Engineer: The target is an archaeal RidA family protein.

Target sequence: MVDKEIINPGTPVAGPYSPGVKVGNMIFVSGQGPKPGSDDIKDQTRTTFENIKTILDAAGAKMSDIVKVTVYLNDMGDFKKMNRAYQKFFKENGVEDGYPARTTVEVANLPVAIMKLEIDVIAMV

Starting minibinder: GGHVFFAASESEGLKQLEWIAAHPKEFEKSPNNLEPSKYDVLVKSVSVPLDENRTMFIYLYKNKKSGLYWLSIRVR

Co-folded model of the target and the binder:
């Protein structure tokens, strides 16, 4: 019996999903992809988290509030470079230890051809 | 449904628009067909021919309430 709050940073609705959903103290962020502008996995990791951070900001949450991350890679060969950009982004946002739980998988396809990854997160406030 | 591309500044939004326009093959199968609301102001639009029968249209909007920029991609 917990109210569901829709979190939208100010974009149109692109399909039957919300950018974020807040239920009690939990925030679910829909899978985000990178900003167009690079085919490099490190750049794409960074800009994917920038998009996630935009949605978290709209929900009143911070990167340090993330408790679970799921990373969907187009190619597991990108794992090490993704990890380096991942660690750098969390560090730049005040998280140097106590990282969230994480799953990383390789998927058959992603929604847009340029995407090398997609990421969703769960945060708690 | 499609994917929503957004930016915090006009310069970043324009860079995204220009990149998509330069790489139409990577986006032609994933139009998002997003429509602006009364709060969205068109910043720039471009069109890119895909073949003799199809054209990709890319629109950069700014939402006046949030200040967020976002892109519509359509293929017609």
């Amino acid at each position: 019996m917990v109210d569901k709050e829709i979190i939208n940073p100010g974009t149109p609705v692109a399909g039957p999903y919300s950018p974020g959903v807040k239920v009690g103290n939990m925030i679910f962020v829909s899978g985000q992809g990178p900003k167009p502008g690079s085919d490099d996995i490190k750049d794409q990791t960074r800009t994917t988290f920038e998009n996630i951070k935009t949605i978290l900001d709209a929900a009143g949450a911070k990167m340090s509030d993330i408790v679970k991350v799921t990373v969907y890679l187009n190619d597991m060969g990108d794992f090490k470079k993704m990890n380096r950009a991942y660690q750098k982004f969390f560090k730049e946002n005040g998280v140097e230890d106590g990282y969230p739980a994480r799953t990383t998988v390789e998927v058959a396809n992603l929604p847009v051809a340029i995407m090398k990854l997609e990421i969703d997160v769960i945060a708690m406030v | 449904g499609g994917h929503v591309f957004f930016a915090a500044s006009e310069s970043e939004g324009l860079k995204q628009l220009e990149w998509i326009a330069a790489h139409p093959k990577e986006f032609e199968k994933s139009p998002n067909n997003l429509e602006p609301s009364k709060y969205d102001v068109l910043v720039k639009s471009v069109s890119v021919p895909l073949d003799e029968n199809r054209t990709m249209f890319i629109y950069l909007y700014k939402n006046k309430k949030s200040g967020l920029y976002w892109l519509s991609i359509r293929v017609r």

All structures and binding effects here, however plausible, are predictions and not measurements.

What does the binder mutation F5M do?

Analyst: F5, on the binder's first strand, rests against target P36 and V112. The mutation is predicted to weaken binding. Methionine keeps only P36, and probably covers the proline less well than a ring does.

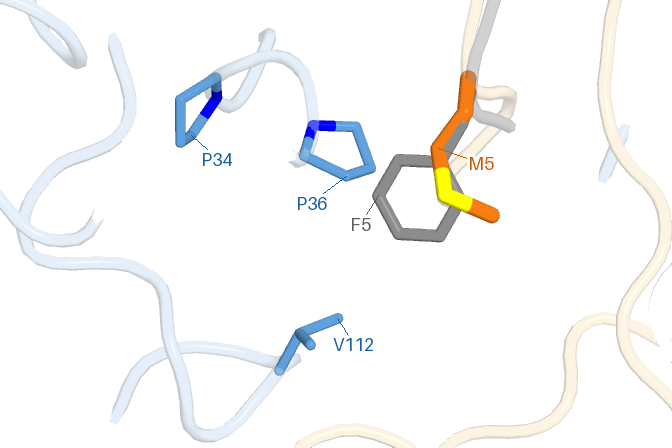
F5M beside target P34, P36 and V112, with the old side chain gray, the new one orange and target residues blue. Each close-up shows one of several predicted models, with close polar atoms joined by dashes; only those that persist from model to model count as bonds in the text.

Engineer: What about F6V/W19S/S30A/L34Y?

Analyst: F6 touches target T11, K35, N51 and T54, while W19 covers target P36, G37 and S38. S30 meets target P111 and V112, and L34 target P12 and A14. Predicted affinity decreases sharply. No reliable binding geometry emerges, so the cause stays unclear.

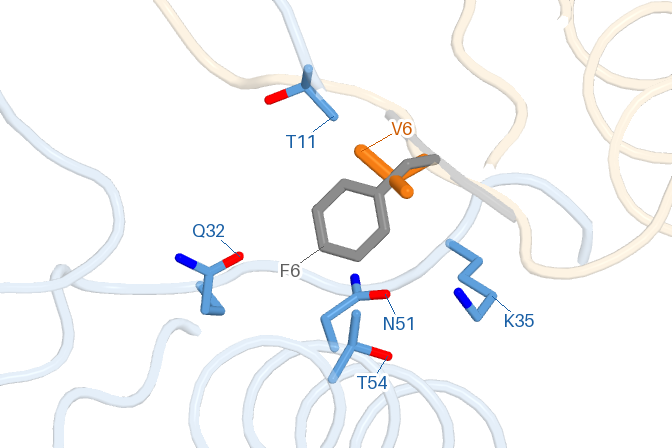
F6V, overlaid on the baseline pose, near target T11, K35, N51 and T54.

Engineer: And W19H alone?

Analyst: W19 extends from the binder's first helix across the target's P36–S38 loop. The mutation is predicted to be highly deleterious. The binder cannot be placed with confidence, suggesting that histidine's smaller, more polar ring cannot replace the broad indole.

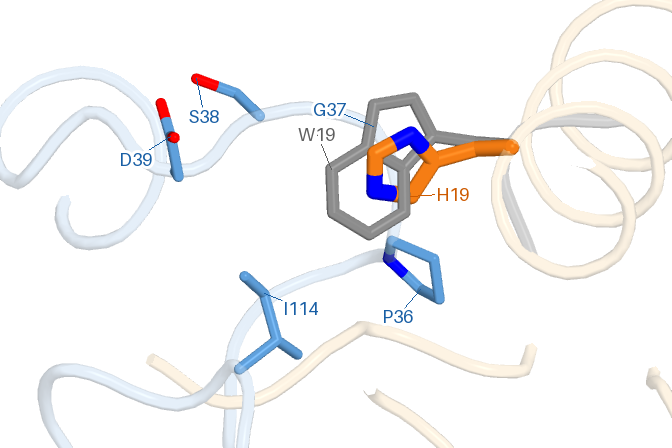
W19H, overlaid on the baseline pose, near target P36, G37 and S38.

Engineer: How does A7Q/W19M/S66N/L68Y fare?

Analyst: Besides W19 on its loop, A7 grazes target K35, S66 grazes target P9 and G10, and L68 lies along target P9–T11. This mutant greatly underperforms in silico. Its placement is uncertain; losing tryptophan may suffice, though the other mutations could contribute.

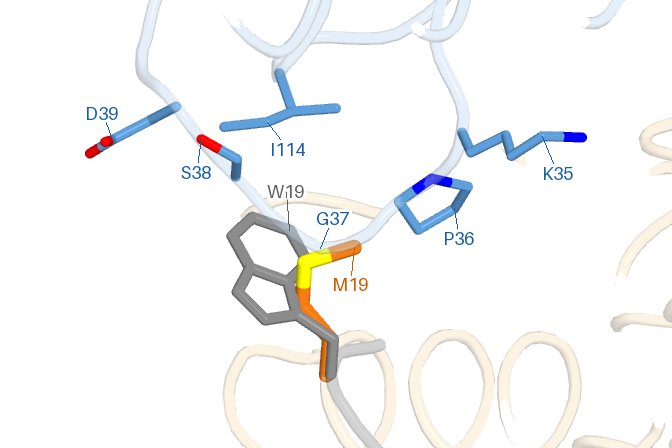
W19M, overlaid on the baseline pose, near target K35–D39 and I114.

Engineer: What happens with E26I?

Analyst: E26, in a binder loop, leans on target I114. The change is predicted to be neutral, so the starting design remains the baseline. Isoleucine touches the same residue, and hydrophobicity alone apparently adds little.

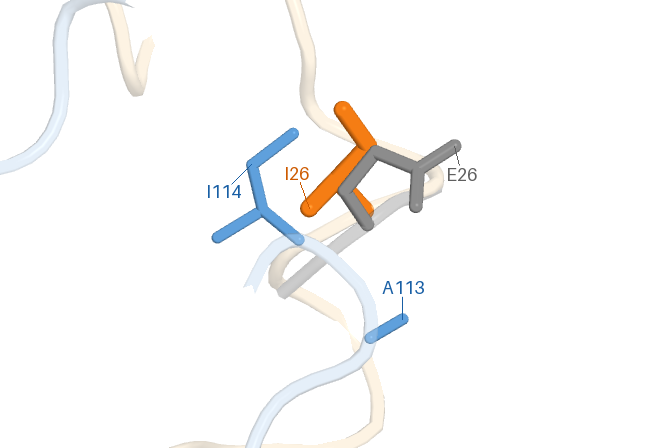
E26I beside target A113 and I114.

Engineer: And Q16M?

Analyst: Q16, on the binder's first helix, contacts target K35 and P36. The mutation is predicted to strengthen binding and joins the baseline. Methionine keeps both partners, and its nonpolar side chain probably suits the proline ring and lysine's hydrocarbon stem better than an amide.

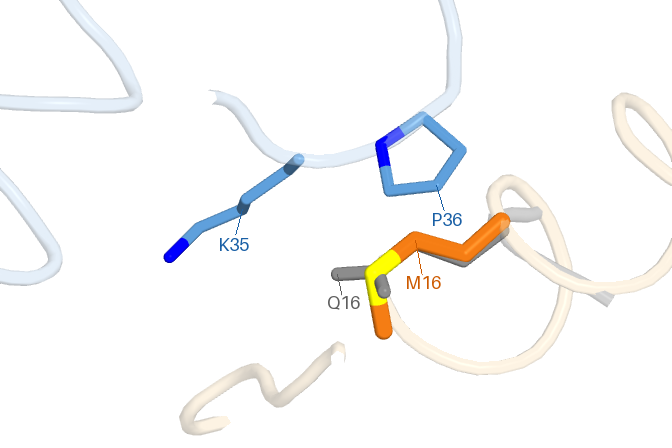
Q16M beside target K35 and P36.

Engineer: What does E26Y do on that background?

Analyst: The glutamate's partner is target I114. Predicted affinity increases, and E26Y is carried forward. Tyrosine lies against target A113 and I114, hydrogen-bonds to target D39, and makes a backbone-to-backbone hydrogen bond with A113. A broad ring with a polar tip may offer reach that isoleucine lacks.

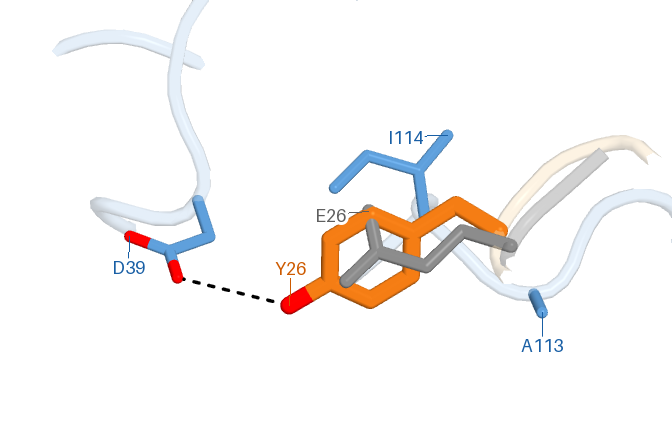
E26Y beside target D39, A113 and I114.

Engineer: How about W19N?

Analyst: W19 now spans target P36–S38 and I114, with a hydrogen bond to the G37 backbone. The mutant is far inferior by the score. Asparagine preserves that bond but loses target S38 and I114, so the indole's surface seems to matter beyond its hydrogen bonding.

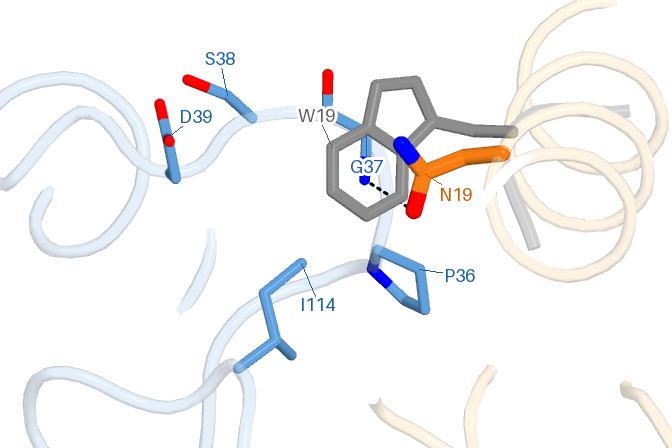
W19N beside target P36–D39 and I114.

Engineer: What about V4Y?

Analyst: V4, near the binder's N-terminus, touches target A14. The mutation is predicted to be deleterious. Tyrosine reaches target P12, V13, Y17 and P19, but binder G2 loses its backbone hydrogen bonds to target A14 and Y17. The bulky ring may displace the terminus.

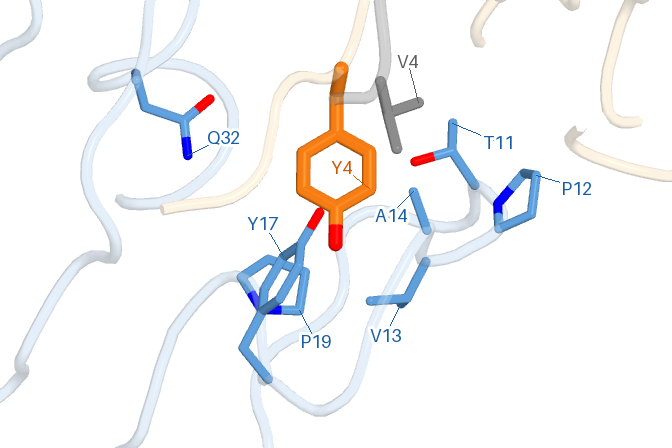
V4Y among target P12, V13, A14, Y17 and P19.

Engineer: And F5W/W19Y/Y26D/W70Y?

Analyst: F5 contacts target P36 and V112, W19 the target's P36 loop and I114, Y26 target D39, A113 and I114, and W70 target P12. The combination is predicted to weaken binding greatly. Binder W5 and Y70 keep the old partners, but Y19 retains only target P36 and G37, and D26 only target I114. Those losses are plausible causes, though neither is isolated here.

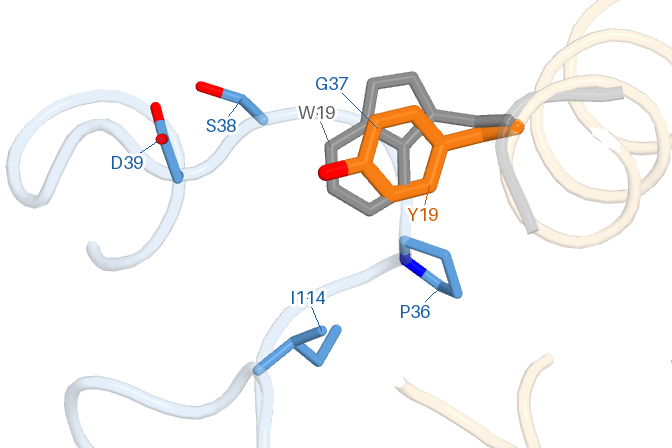
W19Y beside target P36–D39 and I114.

Engineer: What comes of A7E/S30Y/S66Y/L68F?

Analyst: A7 skims target K35, and L68 touches target P9. S30 and S66 hydrogen-bond to the target backbone at P111 and G10, respectively. Predicted affinity decreases steeply, and no dependable pose is found. Replacing small serines with rings might crowd the interface, but that is conjecture.

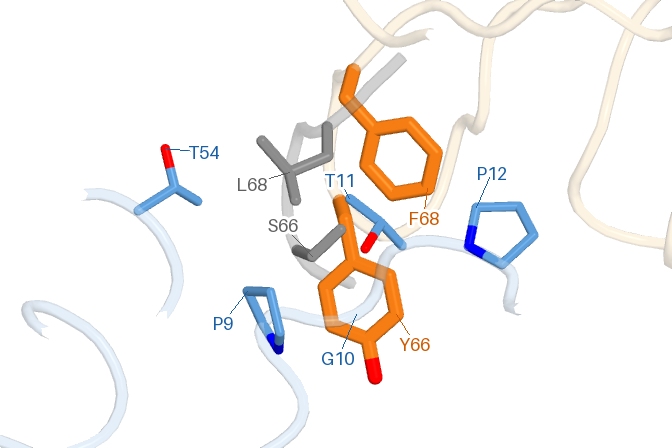
L68F and S66Y, overlaid on the baseline pose, near target P9–P12 and T54.

Engineer: What does W19T do?

Analyst: The tryptophan bridges the target's P36 loop and I114. This mutant underperforms badly in silico. Threonine touches just target P36 and G37, without the hydrogen bond, and binder F6, E12 and Y26 lose polar contacts too. The indole probably steadies the surrounding interface.

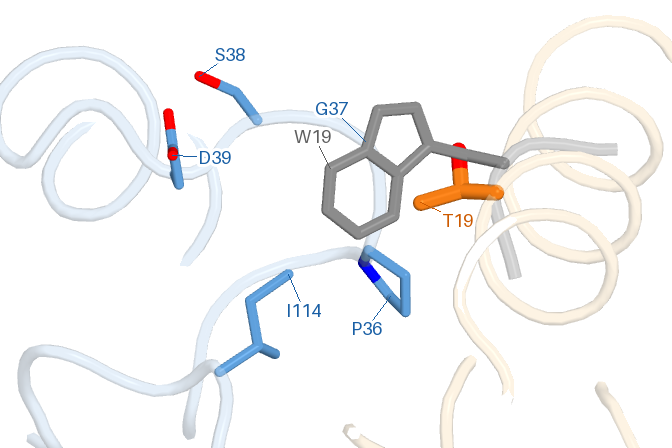
W19T beside target P36–D39 and I114.

Engineer: And E12A?

Analyst: E12, on the binder's first helix, forms a salt bridge with target K35 but also sits near the like-charged target E50. The mutation is predicted to weaken binding. Alanine makes no lasting contact, suggesting that the attraction outweighs the repulsion.

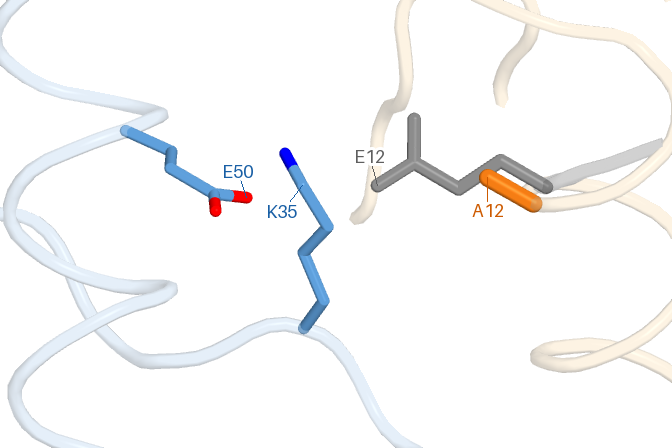
E12A beside target K35 and E50.

Engineer: How does H3N/V4Q/L34M/S66H compare?

Analyst: H3 rests on target V112 and M115, V4 on target A14, L34 on target P12 and A14, and S66 on target G10. The mutant is markedly inferior by the score. Binder M34 and H66 add contacts, but N3 and Q4 only brush the target, and binder G2 loses its bond to target A14. A loosened N-terminus may be responsible.

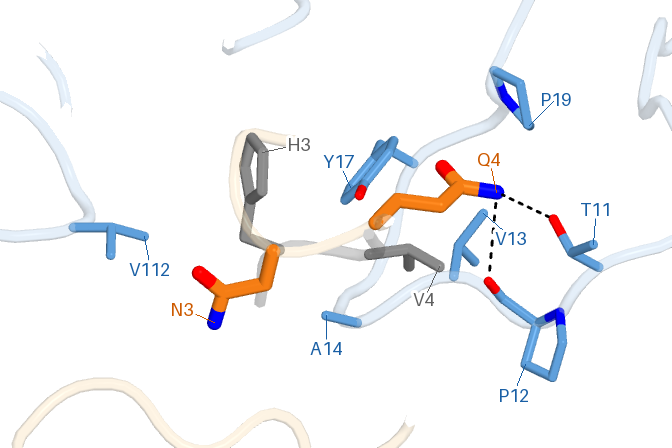
V4Q and H3N near target T11–A14, Y17, P19 and V112.

Engineer: What about F5Y/F6M/A8K/F27Y?

Analyst: F5 and F27 share target P36 and V112, with F27 also reaching target I114. F6 meets target T11, K35, N51 and T54, while A8 has no stable partner. The set is predicted to be beneficial and becomes the baseline. K8 lies against target T54 and forms a salt bridge with target D57. Binder Y27 keeps its partners, M6 loses the hydrogen bond to target K35, and Y5 keeps only target P36. The new charge pair may explain the gain, but no mutation can be credited separately.

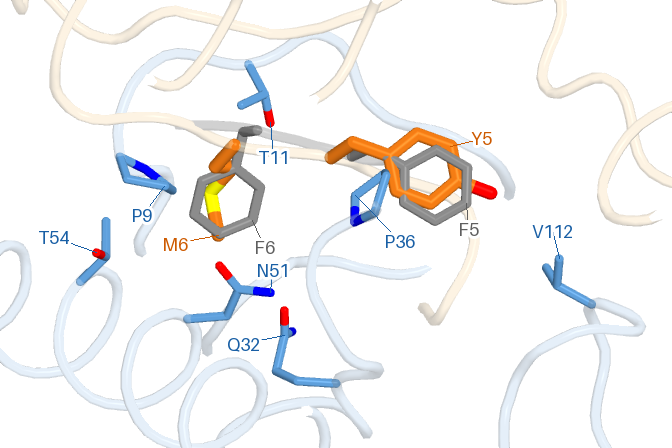
F6M and F5Y near target T11, P36, N51, T54 and V112.

Engineer: And Y26D by itself?

Analyst: In this baseline, Y26 touches only target I114. Predicted affinity decreases. Aspartate still touches I114, so the contacts explain little; it may bury less surface, or be repelled by target D39.

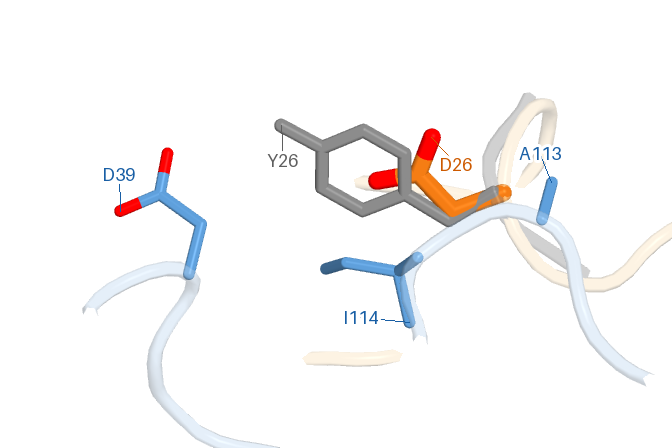
Y26D beside target D39, A113 and I114.

Engineer: What happens with K8L/M16W/W19T/S66Y?

Analyst: K8 pairs with target D57, M16 contacts target K35 and P36, W19 spans target P36–S38 and I114, and S66 bonds to the target's P9 backbone. The combination is predicted to be strongly deleterious. Binder W16 keeps its partners, but L8 loses the salt bridge, Y66 the hydrogen bond, and T19 its reach to target S38 and I114. W19T, damaging alone on an earlier baseline, probably contributes.

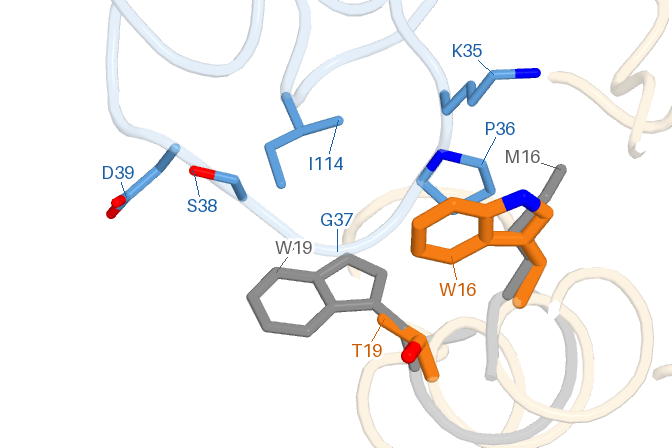
W19T and M16W near target K35–D39 and I114.

Engineer: Which design is best overall?

Analyst: The one carrying F5Y/F6M/A8K/Q16M/E26Y/F27Y. It is far superior to the start by the score, with a confidently predicted interface.

Its sequence: GGHVYMAKSESEGLKMLEWIAAHPKYYEKSPNNLEPSKYDVLVKSVSVPLDENRTMFIYLYKNKKSGLYWLSIRVR

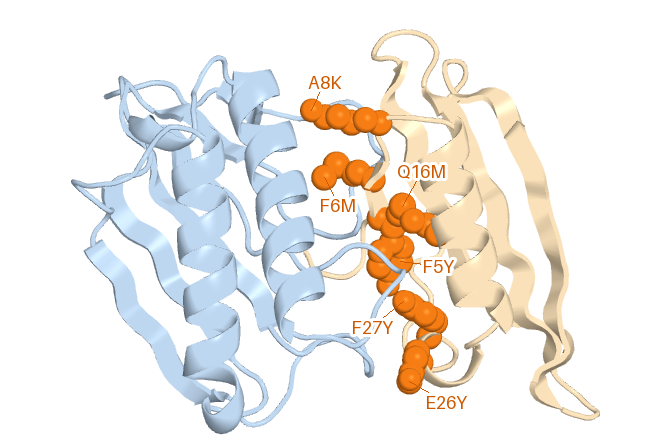
The final complex, with the target pale blue, the binder pale orange and side chains that differ from the start as orange spheres.

Engineer: So what does this target want from a binder?

Analyst: The predictions favor broad aromatic and nonpolar coverage of target P36, V112 and I114. On the binder, tryptophan at 19 is the clearest requirement, since every mutant replacing it does much worse. Methionine at 16 and tyrosine at 26 each help individually, and an aromatic ring seems preferable at 5.

Around that core, they favor complementary charges: binder E12 against target K35, and possibly binder K8 against target D57, although K8 is supported only together with binder Y5, M6 and Y27.

They argue against shrinking binder position 19, putting aspartate at 26, removing the acid at 12 or placing tyrosine at 4, despite its added contacts. More tentatively, they disfavor amides at 3 and 4 and bulky rings in place of the serines at 30 and 66.